A binder for this site has a mixed chemical problem to solve. The surface is mostly loops, where positively charged side chains, exposed backbone groups and a few greasy patches lie close together, and each asks for a different kind of partner. The target is a protein-tyrosine phosphatase family protein from Prochlorococcus marinus, possibly one domain of it. Every structure and binding outcome here is a model's prediction, not a measurement.

Here is the target: MKKFKSQRSFNIDWILVNELAIGRAPKYEQDFLKMRDEGIVSVLSLCREDEAEFPTQMRDLFRCERFILPDHKSGRIPSIEELNQAISLLAELKKNGPIFVHCIAAMERSPLVCMAWLIKEHNLKPQQSLDYMMQIHPGTNPLAEQFELLHEIKY

And here is the starting design, a helical minibinder of 94 residues: MSSDFLKSRLDLFLSKLKDKFQKLKETFLSLDDDTSKEEFDKEIREAAEEFLEKRMNKEPVYANFDEDEFEYAADFLVKQFKQYLKELKKEKKQ

In silico complex, binder last:
């Protein structure tokens, strides 16, 4: 039998300690409890509802918000306006304490949003944000055109 | 940073596939524009799956995907590999 499902790991990578974390879509009680135990209070999902729901237990533990971004299957990249809106929502959620941002596999959408946050809020250049993300979250793997979008972010 | 820089970053990232990536790169660059790529598509999917399988047991960020996560990530990597290889082919024809 393949190892799928029975031994699934759920990892939380702190991009900014006690402020911003990234990971895969949480699915199971053990994921939610790990997020709680690490101090996460809010969740931003970049997924459609049919990709990743917010079960009742998750809504009881966290303030859950959704802002859908296109992925590689969508036939387009996010607009700069969508990216700025995701950043604005992160800023609002950050007022409540540490945030977990996710997509499905934490390879394209959520790393892009984290890089955009680092550029806008911490004055990094796009390449610096990518280098930083790849140290902390080696799954970081934006599409070339997604990465080029980061150059449009205003400080 | 230019799109060439992004390709350099992707090439460095993809070099972690080592022998499989080099074979795919050589095969893709040698294909004529009129040649069918169906067998190549199977090989590139296999390389993406091998990349993930090798990392699922060694790196926490990839550790023990469930089946849906694995299929999603593999599909994404195939798209990235194809995009990168197409850019290399354009550059070689110049």
């Amino acid at each position: 039998m393949k190892k799928f499902k029975s031994q699934r790991s759920f990892n939380i990578d702190w991009i900014l300690v006690n402020e911003l974390a990234i990971g895969r879509a949480p699915k199971y009680e053990q994921d939610f409890l790990k997020m709680r135990d690490e101090g996460i209070v809010s969740v931003l999902s970049l997924c459609r509802e049919d990709e990743a729901e917010f079960p009742t237990q998750m809504r009881d533990l966290f303030r859950c918000e959704r802002f859908i971004l296109p992925d590689h299957k969508s036939g387009r990249i996010p607009s700069i306006e969508e990216l700025n809106q995701a950043i604005s929502l992160l800023a609002e959620l950050k007022k409540n304490g540490p945030i977990f941002v996710h997509c499905i596999a934490a390879m394209e959408r959520s790393p892009l949003v984290c890089m955009a946050w680092l550029i806008k809020e911490h004055n990094l250049k796009p390449q610096q944000s990518l280098d930083y993300m790849m140290q902390i979250h080696p799954g970081t793997n934006p599409l070339a055109e997604q990465f080029e979008l980061l150059h449009e972010i205003k400080y | 940073m230019s799109s060439d820089f992004l390709k350099s970053r992707l090439d460095l990232f993809l070099s972690k596939l080592k022998d499989k990536f080099q074979k795919l790169k050589e095969t893709f660059l040698s294909l004529d524009d009129d040649t069918s790529k169906e067998e190549f598509d199977k090989e590139i999917r296999e390389a993406a799956e091998e990349f993930l399988e090798k990392r699922m047991n060694k790196e926490p960020v990839y550790a023990n995907f469930d089946e849906d996560e694995f299929e999603y990530a593999a599909d994404f990597l195939v798209k990235q590999f194809k995009q990168y290889l197409k850019e290399l082919k354009k550059e070689k024809k110049q």

Each candidate is compared with the parent sequence, meaning the best design so far. Swaps are always in the binder.

We begin with E69D. In the binder's fifth helix, E69 forms salt bridges with the target's R8 and R24 and lies against its K27. The predicted effect is negative, and the model finds no convincing way to dock the candidate. Aspartate keeps the charge but is one carbon shorter, so reach probably matters here.

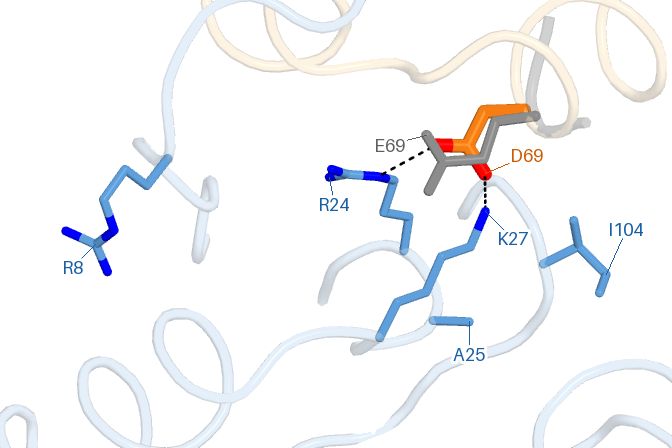
E69D near the target's R8, R24 and K27, with the old side chain gray, the new one orange and target residues blue. These views use one predicted model apiece and draw its polar contacts as dashes; the text counts only contacts that most of the models share.

Next is R9F, in the first helix, where arginine just grazes the target's M134. This has a negative predicted effect, again without a reliable binding mode. So faint a contact hardly explains the result.

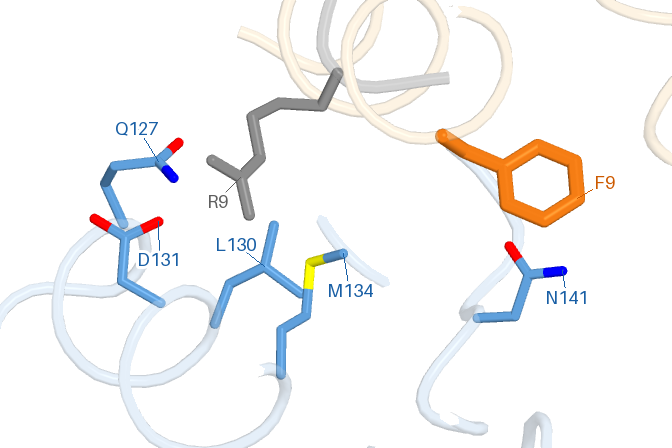
R9F laid onto the parent's pose, near the target's L130, M134 and N141.

K79Y changes a fifth-helix lysine that rests on the target's H72. The predicted effect is positive. Tyrosine keeps that contact and also reaches the target's L143, although the binder's Q80 and Q83 lose some hydrogen bonds. A broad ring plausibly covers histidine and leucine better than a thin, charged chain. K79Y enters the parent sequence.

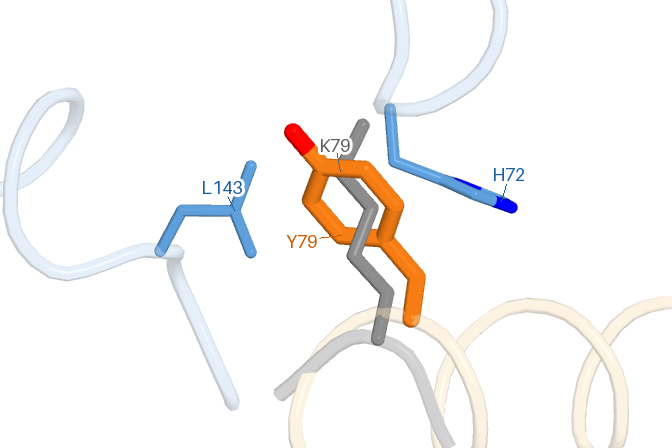
K79Y with the target's H72 and L143.

One turn along, Q83D replaces a glutamine that now has no stable contact with the target. The predicted effect is neutral. Aspartate finds no partner either, and the parent stands.

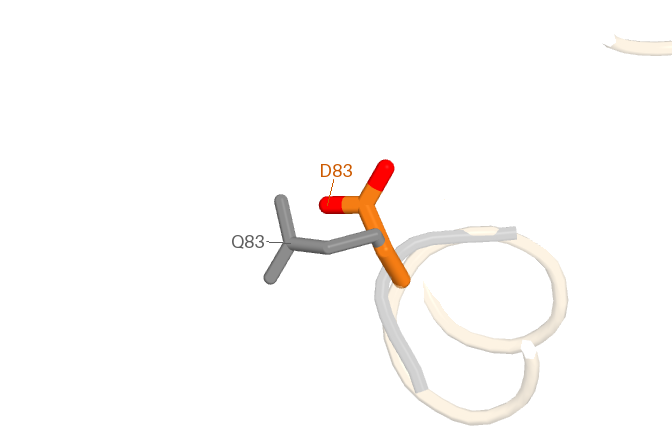
Q83D, with no target residue close enough to draw.

E53Q removes a charge from the third helix, at a position with no lasting target contact. In the prediction, the effect is neutral. Glutamine only brushes the target's M1, K2 and K3, apparently too lightly to matter, so we keep glutamate.

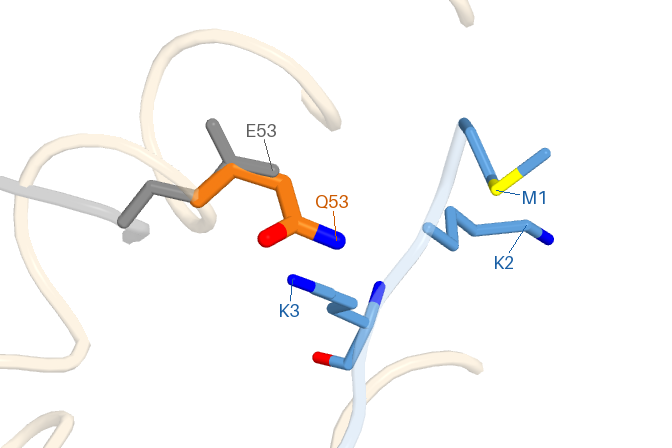
E53Q beside the target's M1, K2 and K3.

Now consider F76Y+Y79L. The binder's F76 nestles among the target's H72, M107, E108, N141 and L143, while Y79 covers H72 and L143. The predicted effect is strongly negative, and no trustworthy complex emerges. Adding a hydroxyl and removing a neighbouring ring may disrupt their shared patch, but this candidate cannot divide the blame.

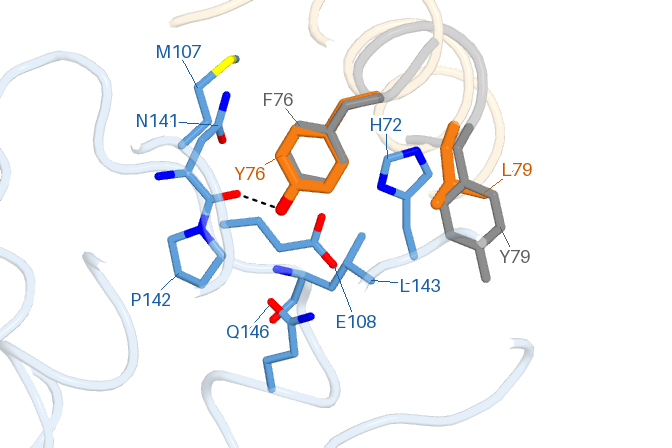
F76Y+Y79L with target residues including H72, M107, N141 and L143.

V61Q+N64S takes us to the fourth helix. V61 touches the target's P138, while N64 lies against its Q7 and R8 and hydrogen-bonds to the Q7 backbone. Together they have a positive predicted effect. Q61 hydrogen-bonds to the target's H137 and to the backbone of A105, A106 and G139, and the backbone of S64 bonds to the target's R24. Glutamine's amide can both donate and accept hydrogen bonds, which likely suits these loops, though neither swap is tested alone. Both join the parent sequence.

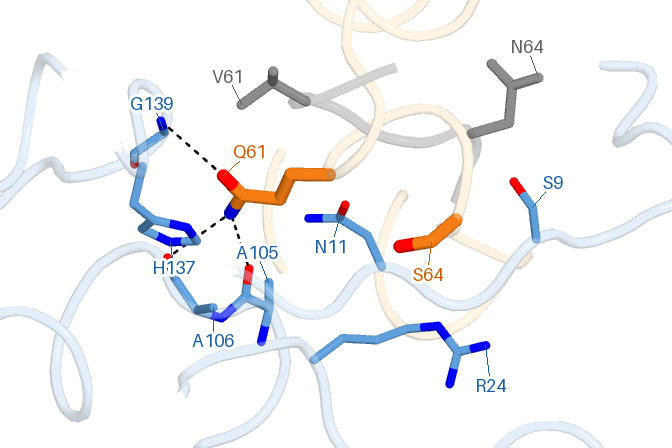
V61Q+N64S with target residues including R24, A105, A106, H137 and G139.

F76Y now comes by itself, altering the ring held among the target's H72, M107, E108, N141 and L143. Its predicted effect is negative. Tyrosine retains those neighbours and adds hydrogen bonds to the backbone of N141 and L143, but elsewhere the binder's F5 loses the target's F147, and Q61 loses its bond to A105. Perhaps making room for the hydroxyl unsettles the wider fit.

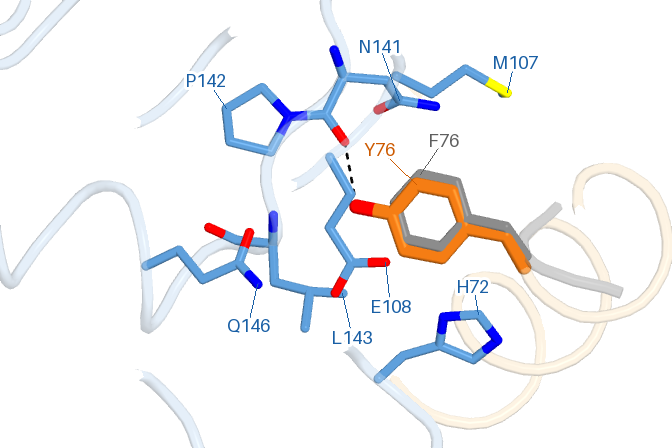
F76Y alone, with the target's H72, M107, N141 and L143.

In E67N+E69K, the first glutamate leans on the target's F4. The second now contacts the target's R24, I104 and A105 and forms a salt bridge with K27. The pair's predicted effect is negative. N67 lets go of F4, and K69 gains a hydrogen bond to the A105 backbone but forfeits the salt bridge. A positive charge beside arginine and lysine is a plausible liability, although either swap could contribute.

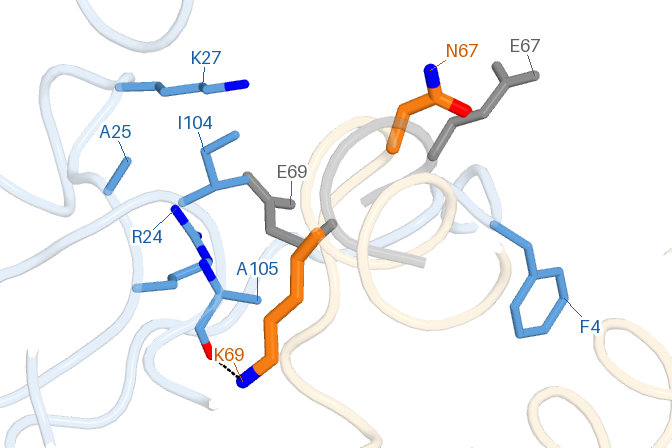
E67N+E69K with the target's F4, R24, K27 and A105.

F76W puts a larger ring where phenylalanine meets the target's H72, M107, E108, N141 and L143. Here the predicted effect is strongly negative. Tryptophan bonds to the N141 backbone but loses L143, and the whole binder shifts. Taken with tyrosine, this suggests a pocket with little room beyond a plain phenyl ring.

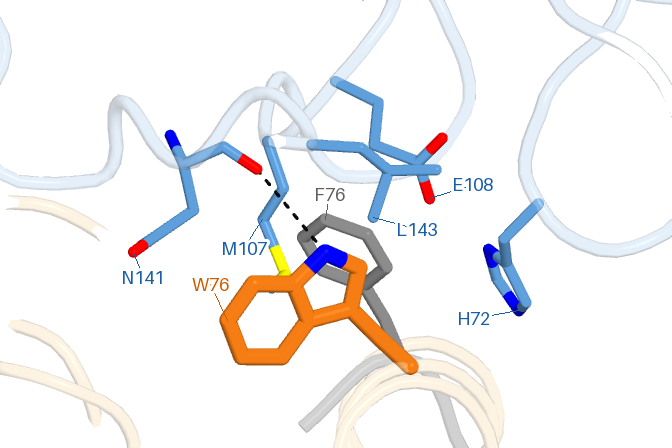
F76W with the target's H72, M107, E108, N141 and L143.

Our next candidate is Y72D+Y79K. The binder's Y72 hydrogen-bonds to the target's D71 and E108 and sits against H72 and I104, while Y79 spans H72 and L143. The predicted effect is sharply negative, leaving no dependable docking arrangement. Lysine at 79 undoes an earlier gain, and aspartate at 72 probably adds to the damage by removing a ring and bringing negative charge near acidic residues.

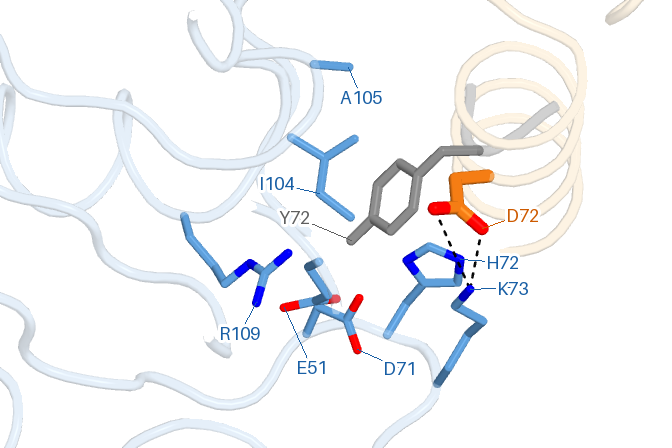
Y72D with target residues including D71, H72, I104 and R109.

L12V+Q61F changes a first-helix leucine that skims the target's M134, along with the glutamine bonded to its A105, A106, H137 and G139. A negative effect is predicted. V12 makes no consistent contact, and F61 lies against the target's M107 and G139 without any of those hydrogen bonds. Losing that network is the likelier cause, though the swaps are not separated.

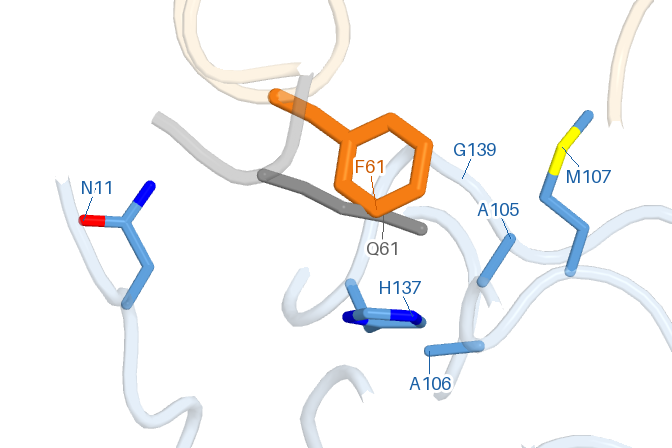
Q61F with the target's A105, A106, M107, H137 and G139.

With P60L+Q83H, we replace a fourth-helix proline that touches the target's N11 and the still unpartnered Q83. The predicted effect comes out negative. L60 meets the target's P138 instead, and H83 hydrogen-bonds to its E145, while the binder's R9 and Q61 each lose a bond to target backbone. Proline's rigidity may help position Q61, but the paired swaps leave that uncertain.

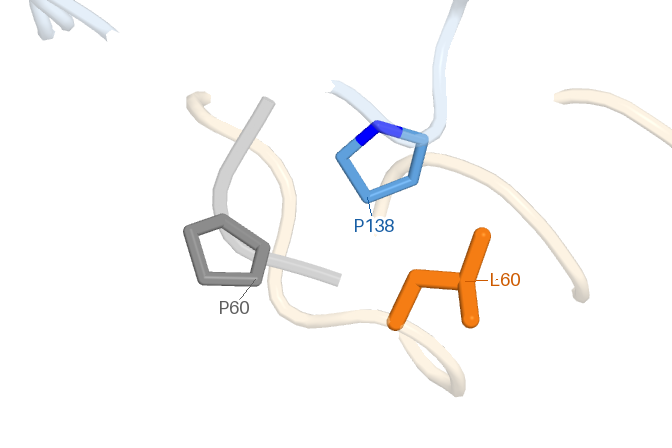
P60L near the target's P138, with the old binder laid onto the new pose.

E67I revisits the glutamate resting on the target's F4. The predicted effect is neutral. Isoleucine holds the same contact, suggesting that carbon surface matters more here than charge. The parent is unchanged.

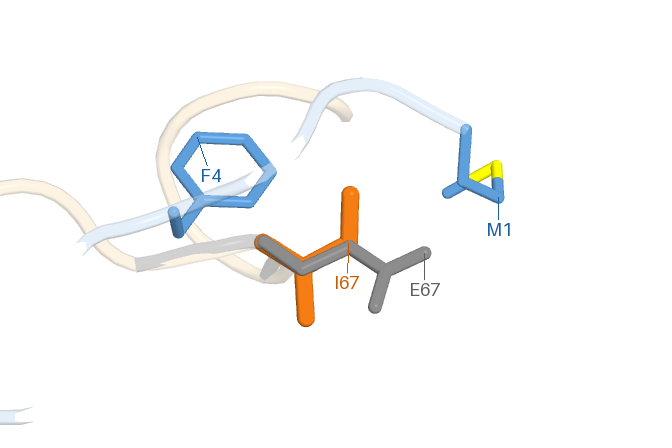
E67I with the target's M1 and F4.

Q80S shortens a fifth-helix glutamine that hydrogen-bonds to the side chain and backbone of the target's N141 and touches L143. This time the predicted effect is positive. Serine keeps just the side-chain bond, but the binder's Q83 now reaches L143, its M1 meets A144, and its R55 bonds to the P138 backbone. A smaller polar residue may let the surrounding surfaces settle together. Q80S is carried forward.

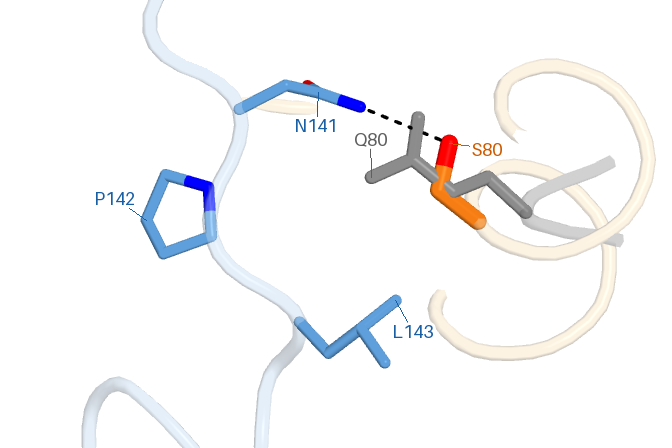
Q80S with the target's N141, P142 and L143.

In R9K+F76Y, the arginine now lies on the target's L130 and bonds to its T140 backbone, and the phenylalanine occupies its usual pocket between H72, M107 and L143. The predicted effect is negative. K9 bonds instead to the target's N141 and the P142 backbone, Y76 adds a bond to the N141 backbone, and the binder's R55 and Q61 each lose one. Tyrosine was unfavorable alone, so lysine's own contribution remains unclear.

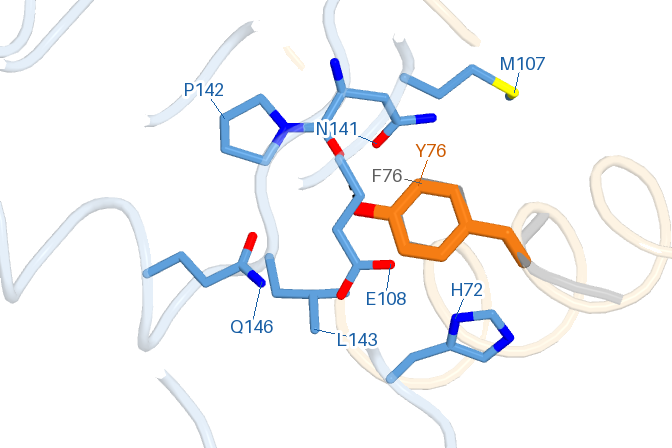
F76Y from R9K+F76Y, with the target's H72, M107, N141 and L143.

The best design overall therefore carries V61Q+N64S+K79Y+Q80S. It is predicted to bind far better than the starting design, with a confidently modelled interface.

Here is its sequence: MSSDFLKSRLDLFLSKLKDKFQKLKETFLSLDDDTSKEEFDKEIREAAEEFLEKRMNKEPQYASFDEDEFEYAADFLVYSFKQYLKELKKEKKQ

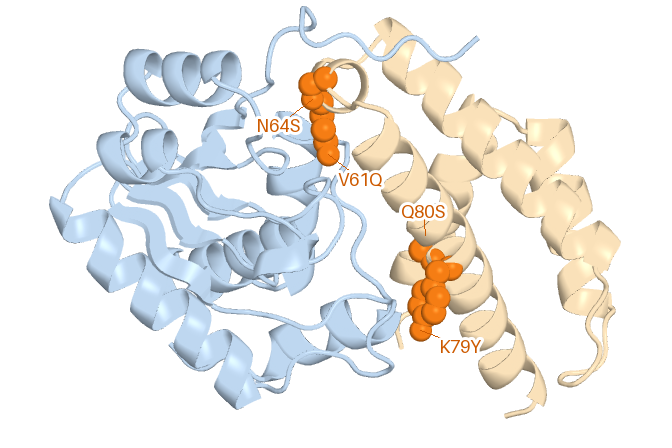
The final complex, with the target pale blue, the binder pale orange and side chains that differ from the start as orange spheres.

So what does this target want? The predictions favor an aromatic face on the binder's fifth helix, gathered around the target's H72: phenylalanine at 76, tyrosine at 79 and, on less direct evidence, tyrosine at 72. Beside it, they favor a small hydrogen-bonding serine at 80, facing the target's N141. At binder position 69 they favor glutamate, with the charge and length to meet the target's basic patch around R24 and K27. Glutamine at 61, introduced together with serine at 64, supplies polar partners for the target's loop backbone. Arginine at 9 is worth retaining, whereas 53, 67 and 83 each tolerate the single swap tried.

The predictions argue against enlarging F76 or shortening E69 and, from paired swaps, against reversing the charge at 69, putting a greasy ring at 61 or stripping the rings from 72 and 79. They also caution against judging a swap by its new hydrogen bonds, since several candidates gain one locally and still fare worse as a whole.